User: The target is large ribosomal subunit protein eL14 from Sulfolobus acidocaldarius: MPAIEIGRICVKTRGREAGKKCVIVDIIDSNFVLVTGPKEINGVKRRRVNILHIEPTDKKVEINKGATDQEVKQAIEQSGLTDFIKEAVKPKIPVI

The starting antibody Fv, numbered sequentially along each chain, is: VH: EVTLKESGPALVKPTQTLTLTCTFSGFSLTTNEFGVGWIRQPPGKALEWLANIFGEELDYYNPSLKNRLTISKDTSKNQVVLTMTNMDPVDTATYYCARVTGESFDVWGQGTMVTVSS VL: DIQMTQSPSSLSASVGDRVTITCLASEDLMLSLAWYQQKPGKAPKLLIYAANKLQSGVPSRFSGSGSGTDYTLTISSLQPEDFATYYCQQDDDGVFTFGGGTKVEIK

Predicted structure:
Amino acid sequence: MPAIEIGRICVKTRGREAGKKCVIVDIIDSNFVLVTGPKEINGVKRRRVNILHIEPTDKKVEINKGATDQEVKQAIEQSGLTDFIKEAVKPKIPVI
Amino acid sequence: EVTLKESGPALVKPTQTLTLTCTFSGFSLTTNEFGVGWIRQPPGKALEWLANIFGEELDYYNPSLKNRLTISKDTSKNQVVLTMTNMDPVDTATYYCARVTGESFDVWGQGTMVTVSS
Amino acid sequence: DIQMTQSPSSLSASVGDRVTITCLASEDLMLSLAWYQQKPGKAPKLLIYAANKLQSGVPSRFSGSGSGTDYTLTISSLQPEDFATYYCQQDDDGVFTFGGGTKVEIK
């Protein structure tokens, strides 16, 4: 439903940062995007990420392709989404 | 045609800093589509990843070696440089550079043997 | 850090045999796994990327399979030129790890 696009807020689903949110800042190719938390907001570094390892949320911020971490931070603050970005998604608990 | 070639000293003394250069052609490091990585292999032993770098200076390091490694690039020269500090005889290995596409090394250099000995 | 266990460490097989090599990860890799072949004195060569995708120029007798933590490289009919050491490699958020290798010897 939500599109993978520049400015989309996503949840990382794998790795040591699973459950943390990030903003798409560039679409590298059909399989990889460039994302950032940015680190100053929630500890998520600017990184290449496999699209299969993120899930889009219904929220986005207004940024240009290749926005710097400072520009992303400003866009998050202007949209009132700082607390949303800081709130990690709890991992699903297996049904026993 | 994509090629990569490693250059640097064949012999390094313990405690010295190793500097290796990867000169490549057939692609560029101006975007994050491609990267260049370094991998080493001690004689008779397994491959060990060291570091990767991509076009927007996104650098990634093996966590166990992070305090000894620096990777950098000169996009105008098609070169990537690896610096490894405080060399020890256990660091004796063949050092490869390779292109990163996606999450894999799709083209490799021939490797350069580095011996660390007094 | 994700730990990779590759097995067997070595094997011997005859030309024409079906050979399988296993790579086990300590965590779900979500198909972020590659297989390499290395012949003595040569640089490694990529065979399989994204767990099951054949690299251009690699013979179709090589295939990759698996998901989650368990991945397999299969050589459907071993050829004399397949004498080599095989490595798996994973990517965990930009941190790469190689398996310990599997040496394949032709009887």

Reply: Every structure and binding outcome here is predicted, and none is measured.

User: What happens with heavy F54W and light M30G?

Reply: Heavy Phe54 rests against target Arg48, and light Met30 against target Arg14 and His53. The pair scores level with the start, which remains the working design. Tryptophan keeps the Arg48 contact, while the glycine backbone hydrogen-bonds to His53, perhaps offsetting the lost packing.

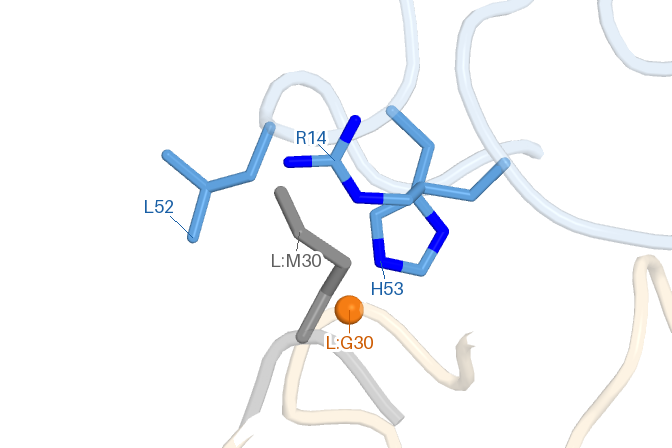
Light M30G beside target Arg14 and His53, with the old side chain gray, the new residue orange and the target blue. The close-ups each come from a single predicted structure, whose polar contacts are dashed; the description keeps to bonds found in a majority of the models.

User: And heavy N32I with heavy E103W?

Reply: Heavy Asn32 touches target Ile28 and Arg48; heavy Glu103 lies against target Phe32 and hydrogen-bonds to Asn50. The modelled interaction gets weaker, so both are dropped. Isoleucine meets target Ile28 and Leu34, and tryptophan meets Asn31 and Phe32. Losing the Asn50 bond and light-chain contacts with target His53 may outweigh that packing.

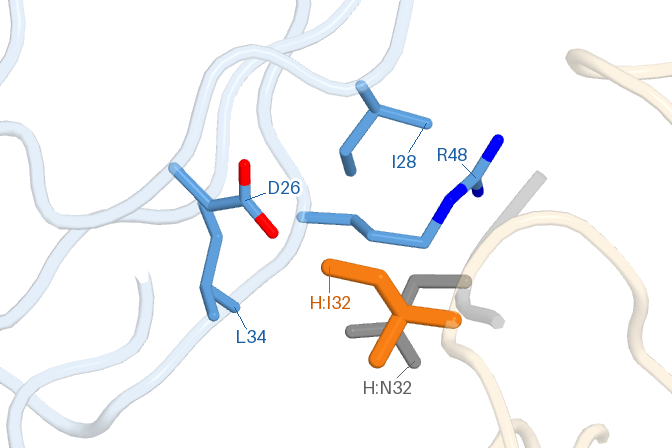
Heavy N32I among target Ile28, Leu34 and Arg48.

User: What about heavy E56D with light M30G?

Reply: Heavy Glu56 forms a salt bridge with target Arg46 near the like-charged Asp26; light Met30 contacts target Arg14 and His53. Predicted binding hardly moves, and neither change stays. The shorter aspartate only grazes target Leu34, but new light-chain backbone bonds to His53 may compensate.

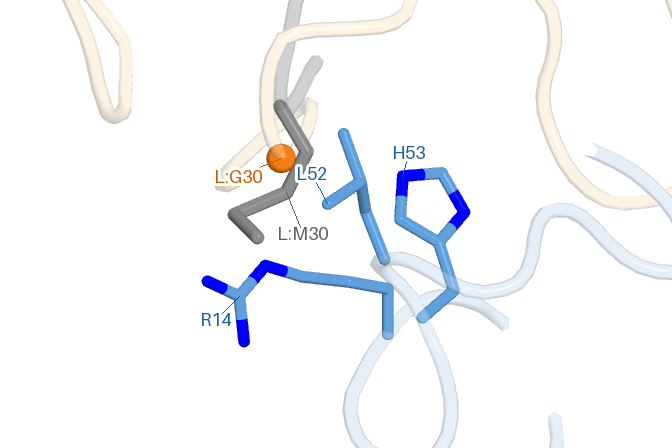
Light M30G near target Arg14, Leu52 and His53.

User: How do heavy N32W, heavy Y60Q and light M30Y fare?

Reply: Heavy Asn32 meets target Ile28 and Arg48, heavy Tyr60 meets target Arg47 and the Arg48 backbone, and light Met30 meets target Arg14 and His53. The set is computed to be highly unfavorable and is discarded. No reliable bound arrangement emerges, so contacts cannot explain why.

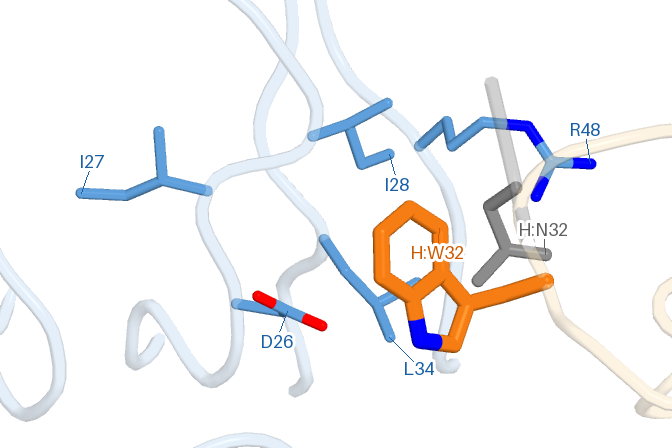
Heavy N32W with target Ile28, Leu34 and Arg48.

User: What does heavy N32L do alone?

Reply: Heavy Asn32 sits against target Ile28 and Arg48, bonding to the latter through its backbone. The modelled interaction gets stronger, and this becomes the working design. Leucine keeps the backbone bond and nestles against target Ile28 and Leu34. That hydrophobic patch probably suits a nonpolar side chain better than an amide. Isoleucine reaches the same patch, but its own effect cannot be separated from heavy E103W.

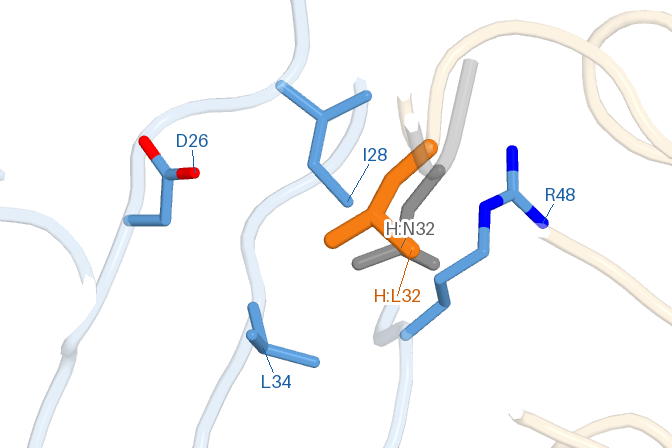
Heavy N32L beside target Ile28, Leu34 and Arg48.

User: What about heavy E56D with light S32P?

Reply: Heavy Glu56 pairs with target Arg46, and light Ser32 hydrogen-bonds to target Asn50 and His53. Computed binding is about the same, so the working design stands. Aspartate has no lasting contact, and proline, lacking a hydroxyl, simply leans on His53. Added packing by heavy Leu58 may balance the lost polar contacts.

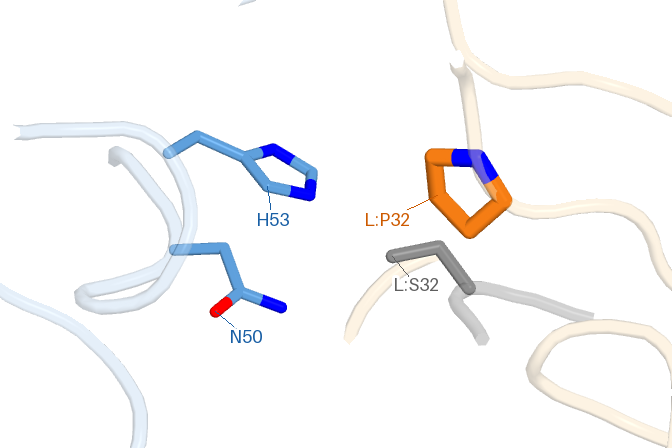
Light S32P near target Asn50 and His53.

User: Suppose the heavy chain takes E33L, G102D and E103S?

Reply: Heavy Glu33 skims target Ile28, Asp29 and Arg48. The heavy Gly102 backbone bonds to target Arg48, and heavy Glu103 contacts target Phe32 and Asn50. The round is computed to be neutral and is not kept. Leucine settles against Ile28 and Asp29, aspartate sits near the like-charged Asp29, and serine just brushes Phe32. Gains and losses plausibly cancel.

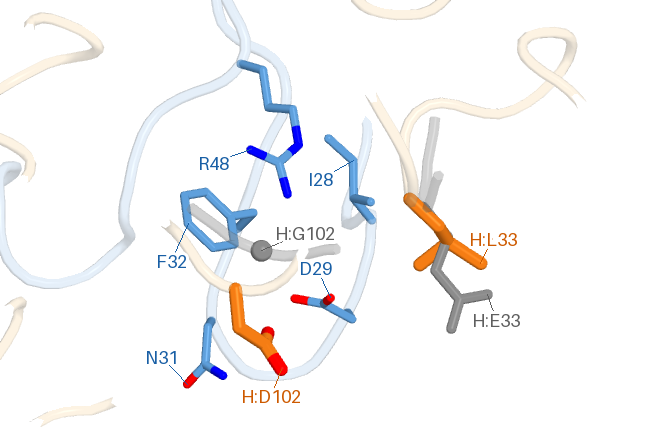
Heavy E33L and G102D with target Ile28, Asp29 and Arg48.

User: And heavy E103Y, light D28E and light D93K?

Reply: Heavy Glu103 contacts target Phe32 and Asn50, the light Asp28 backbone bonds to target Arg14, and light Asp93 pairs with target Lys12 near Glu17. This scores far below the working design and is dropped. The model cannot place it with confidence. Lysine facing Lys12 could be repulsive, but that is conjecture.

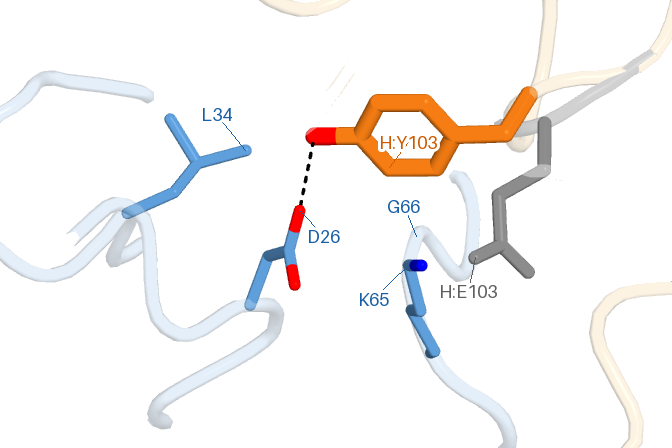
Heavy E103Y, with the old binder laid onto the new pose, near target Asp26, Leu34 and Lys65.

User: What comes of heavy L32N, E56D and T101P?

Reply: Heavy Leu32 covers target Ile28 and Leu34, heavy Glu56 pairs with target Arg46, and heavy Thr101 has no stable contact. The changes are predicted to diminish binding sharply and are set aside. Asparagine loses Leu34, aspartate keeps the salt bridge, and the proline backbone bonds to target Arg48. The binder also shifts, and heavy Asp59 and Tyr60 lose contacts with target Arg47, which may contribute to the drop.

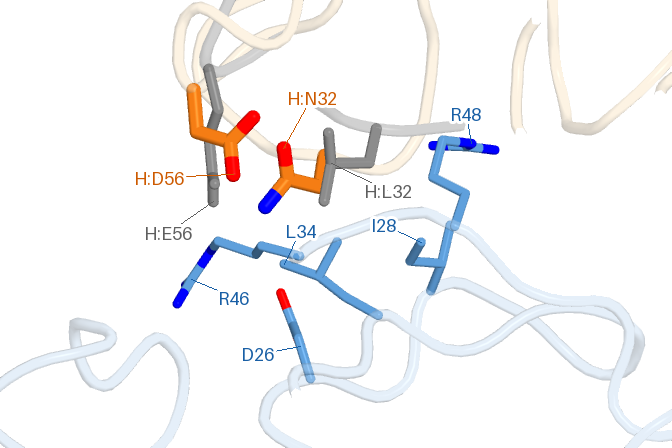
Heavy L32N and E56D among target Ile28, Leu34, Arg46 and Arg48.

User: How about heavy F54Y, heavy G102Y and light D92Y?

Reply: Heavy Phe54 and Gly102 both engage target Arg48, while light Asp92 forms a salt bridge with target Arg14. The modelled interaction gets much weaker, and nothing carries forward. There is no trustworthy complex to inspect, though tyrosine could crowd a site that fits glycine.

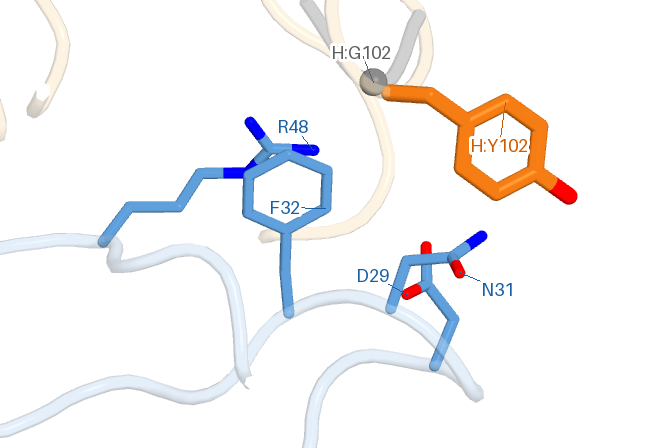
Heavy G102Y with target Asp29, Phe32 and Arg48.

User: What do heavy E57G and light M30G give?

Reply: Heavy Glu57 has no lasting target contact; light Met30 lies against target Arg14 and His53. Together they are predicted to boost binding, and both join the working design. Heavy Gly57 also lacks a steady contact. The light Gly30 and Leu29 backbones bond to His53, and light Asp28 gains a salt bridge with Arg14. Since light M30G also appears in neutral rounds, the gain may involve altered charge or flexibility at heavy 57, but neither change is isolated.

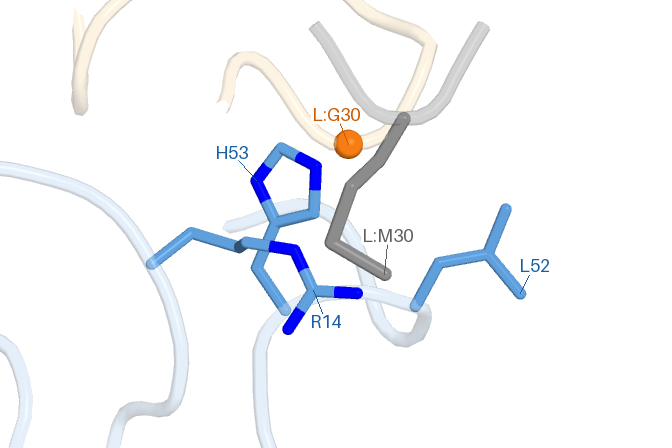
Light M30G alongside target Arg14 and His53.

User: And light G30I alone?

Reply: Light Gly30 bonds through its backbone to target His53. Predicted binding is essentially unchanged, so glycine stays. Isoleucine restores packing against target Arg14 and His53, while the light Asp28 salt bridge and light Leu29 backbone bond disappear. The site seems to accept either arrangement.

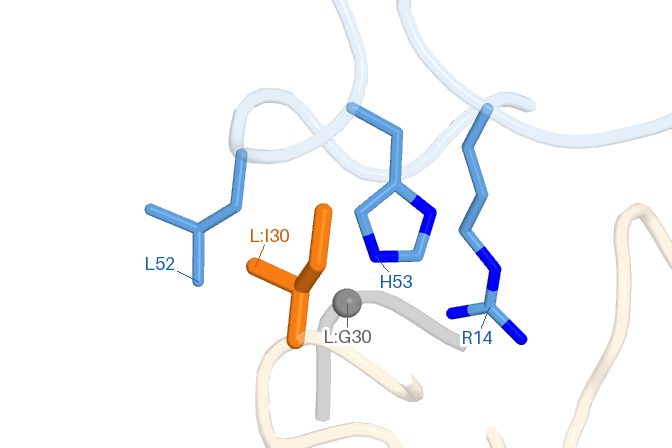
Light G30I beside target Arg14 and His53.

User: What about heavy G102V with light D92W?

Reply: The heavy Gly102 backbone bonds to target Arg48, and light Asp92 now grazes target Gly15 and Arg16. The pair is computed to be strongly unfavorable and is rejected. Tryptophan rests on Gly15, while valine loses the Arg48 bond and only skims target Asn31 and Phe32. That loss alone seems insufficient, because the neutral round with heavy G102D shares it. Hydrophobic bulk may fit poorly at either position.

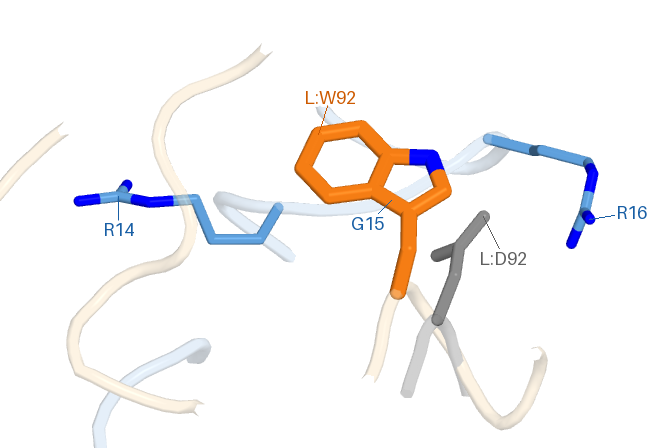
Light D92W near target Arg14, Gly15 and Arg16.

User: How do heavy L32N and E33G compare?

Reply: Heavy Leu32 contacts target Ile28, Leu34 and Arg48, and heavy Glu33 now lies near the like-charged target Asp29. The pair scores even with the working design, which is retained. Asparagine hydrogen-bonds to the Ile28 backbone, and glycine makes only glancing contact. Relief of charge repulsion may repay the loss of leucine's packing.

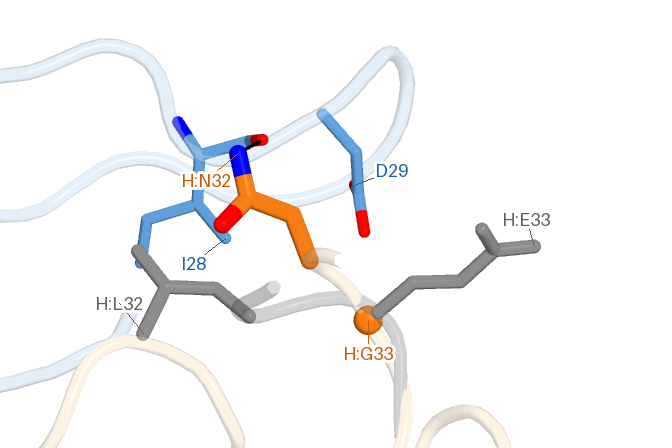
Heavy L32N and E33G, with the old binder laid onto the new pose, beside target Ile28 and Asp29.

User: What happens with heavy E33S and Y60D?

Reply: Heavy Glu33 sits near target Asp29; heavy Tyr60 lies along target Arg47 and bonds to the Arg48 backbone. The combination is computed to be favorable and is kept. Aspartate forms salt bridges with target Lys45 and Arg47, while serine lightly touches target Ile28. Better charge matching is the likely reason, with an acid removed beside an acid and another placed beside bases, though their shares are unknown.

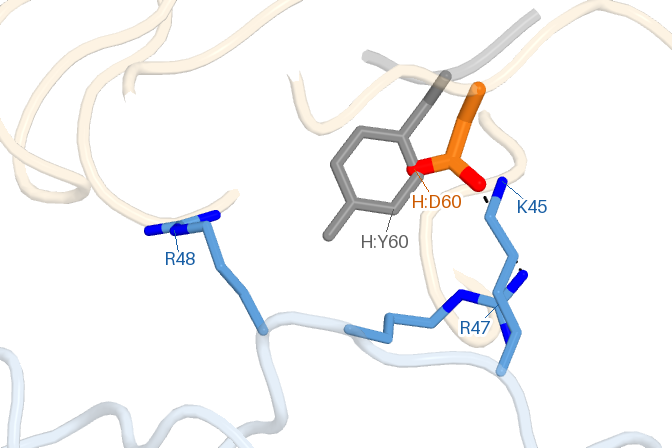
Heavy Y60D with target Lys45, Arg47 and Arg48.

User: And heavy T31S with light L29R and L33A?

Reply: Light Leu29 only brushes target His53, and neither heavy Thr31 nor light Leu33 has a stable contact. The modelled interaction gets stronger, so all three carry forward. Light Arg29 lies against target Gly15 and Arg16, with a backbone-to-backbone bond to Gly15; the other two still make no steady contact. Heavy Ser33 gains a bond to target Asp29, and heavy Glu56 and Asp59 pair with target Arg46 and Lys45, although bonds to target Asn50 and His53 go. Arginine's packing may help, but so may indirect adjustment of the loops.

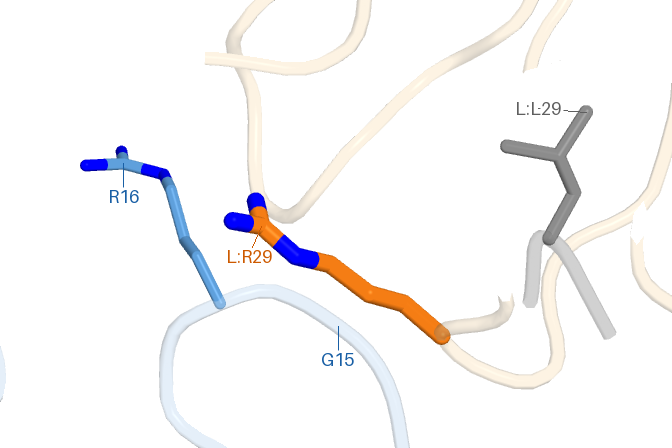
Light L29R, with the old binder laid onto the new pose, beside target Gly15 and Arg16.

User: Which design is best overall?

Reply: It carries heavy T31S, N32L, E33S, E57G and Y60D, plus light L29R, M30G and L33A. It scores far above the start, with a confidently predicted interface: VH: EVTLKESGPALVKPTQTLTLTCTFSGFSLTSLSFGVGWIRQPPGKALEWLANIFGEGLDDYNPSLKNRLTISKDTSKNQVVLTMTNMDPVDTATYYCARVTGESFDVWGQGTMVTVSS VL: DIQMTQSPSSLSASVGDRVTITCLASEDRGLSAAWYQQKPGKAPKLLIYAANKLQSGVPSRFSGSGSGTDYTLTISSLQPEDFATYYCQQDDDGVFTFGGGTKVEIK

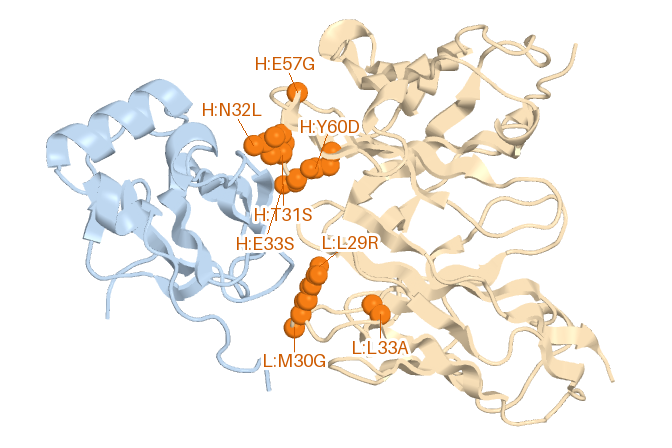
The whole final complex, with the target pale blue, the binder pale orange and side chains that differ from the start as orange spheres.

User: What does this target want from a binder?

Reply: The predictions favor leucine at heavy 32 against target Ile28 and Leu34, the only gain traced to a single change. They also favor acids facing the target's basic residues: heavy Glu56, Asp59 and Asp60 at target Lys45 through Arg47, and light Asp93 at target Lys12. Beside target Asp29, a small neutral residue such as heavy Ser33 appears suitable.

Heavy Phe54 and the backbones of heavy Leu32 and Gly102 hold target Arg48, and heavy Glu103 rests on target Phe32. Light Arg29 and Asp92 cover target Gly15 and Arg16, while light 30 accepts glycine or isoleucine.

The predictions argue against pairing hydrophobic bulk at heavy 102 with an aromatic at light 92. Aromatics at heavy 32 or 103 and lysine at light 93 also look risky, though each appears only alongside other changes.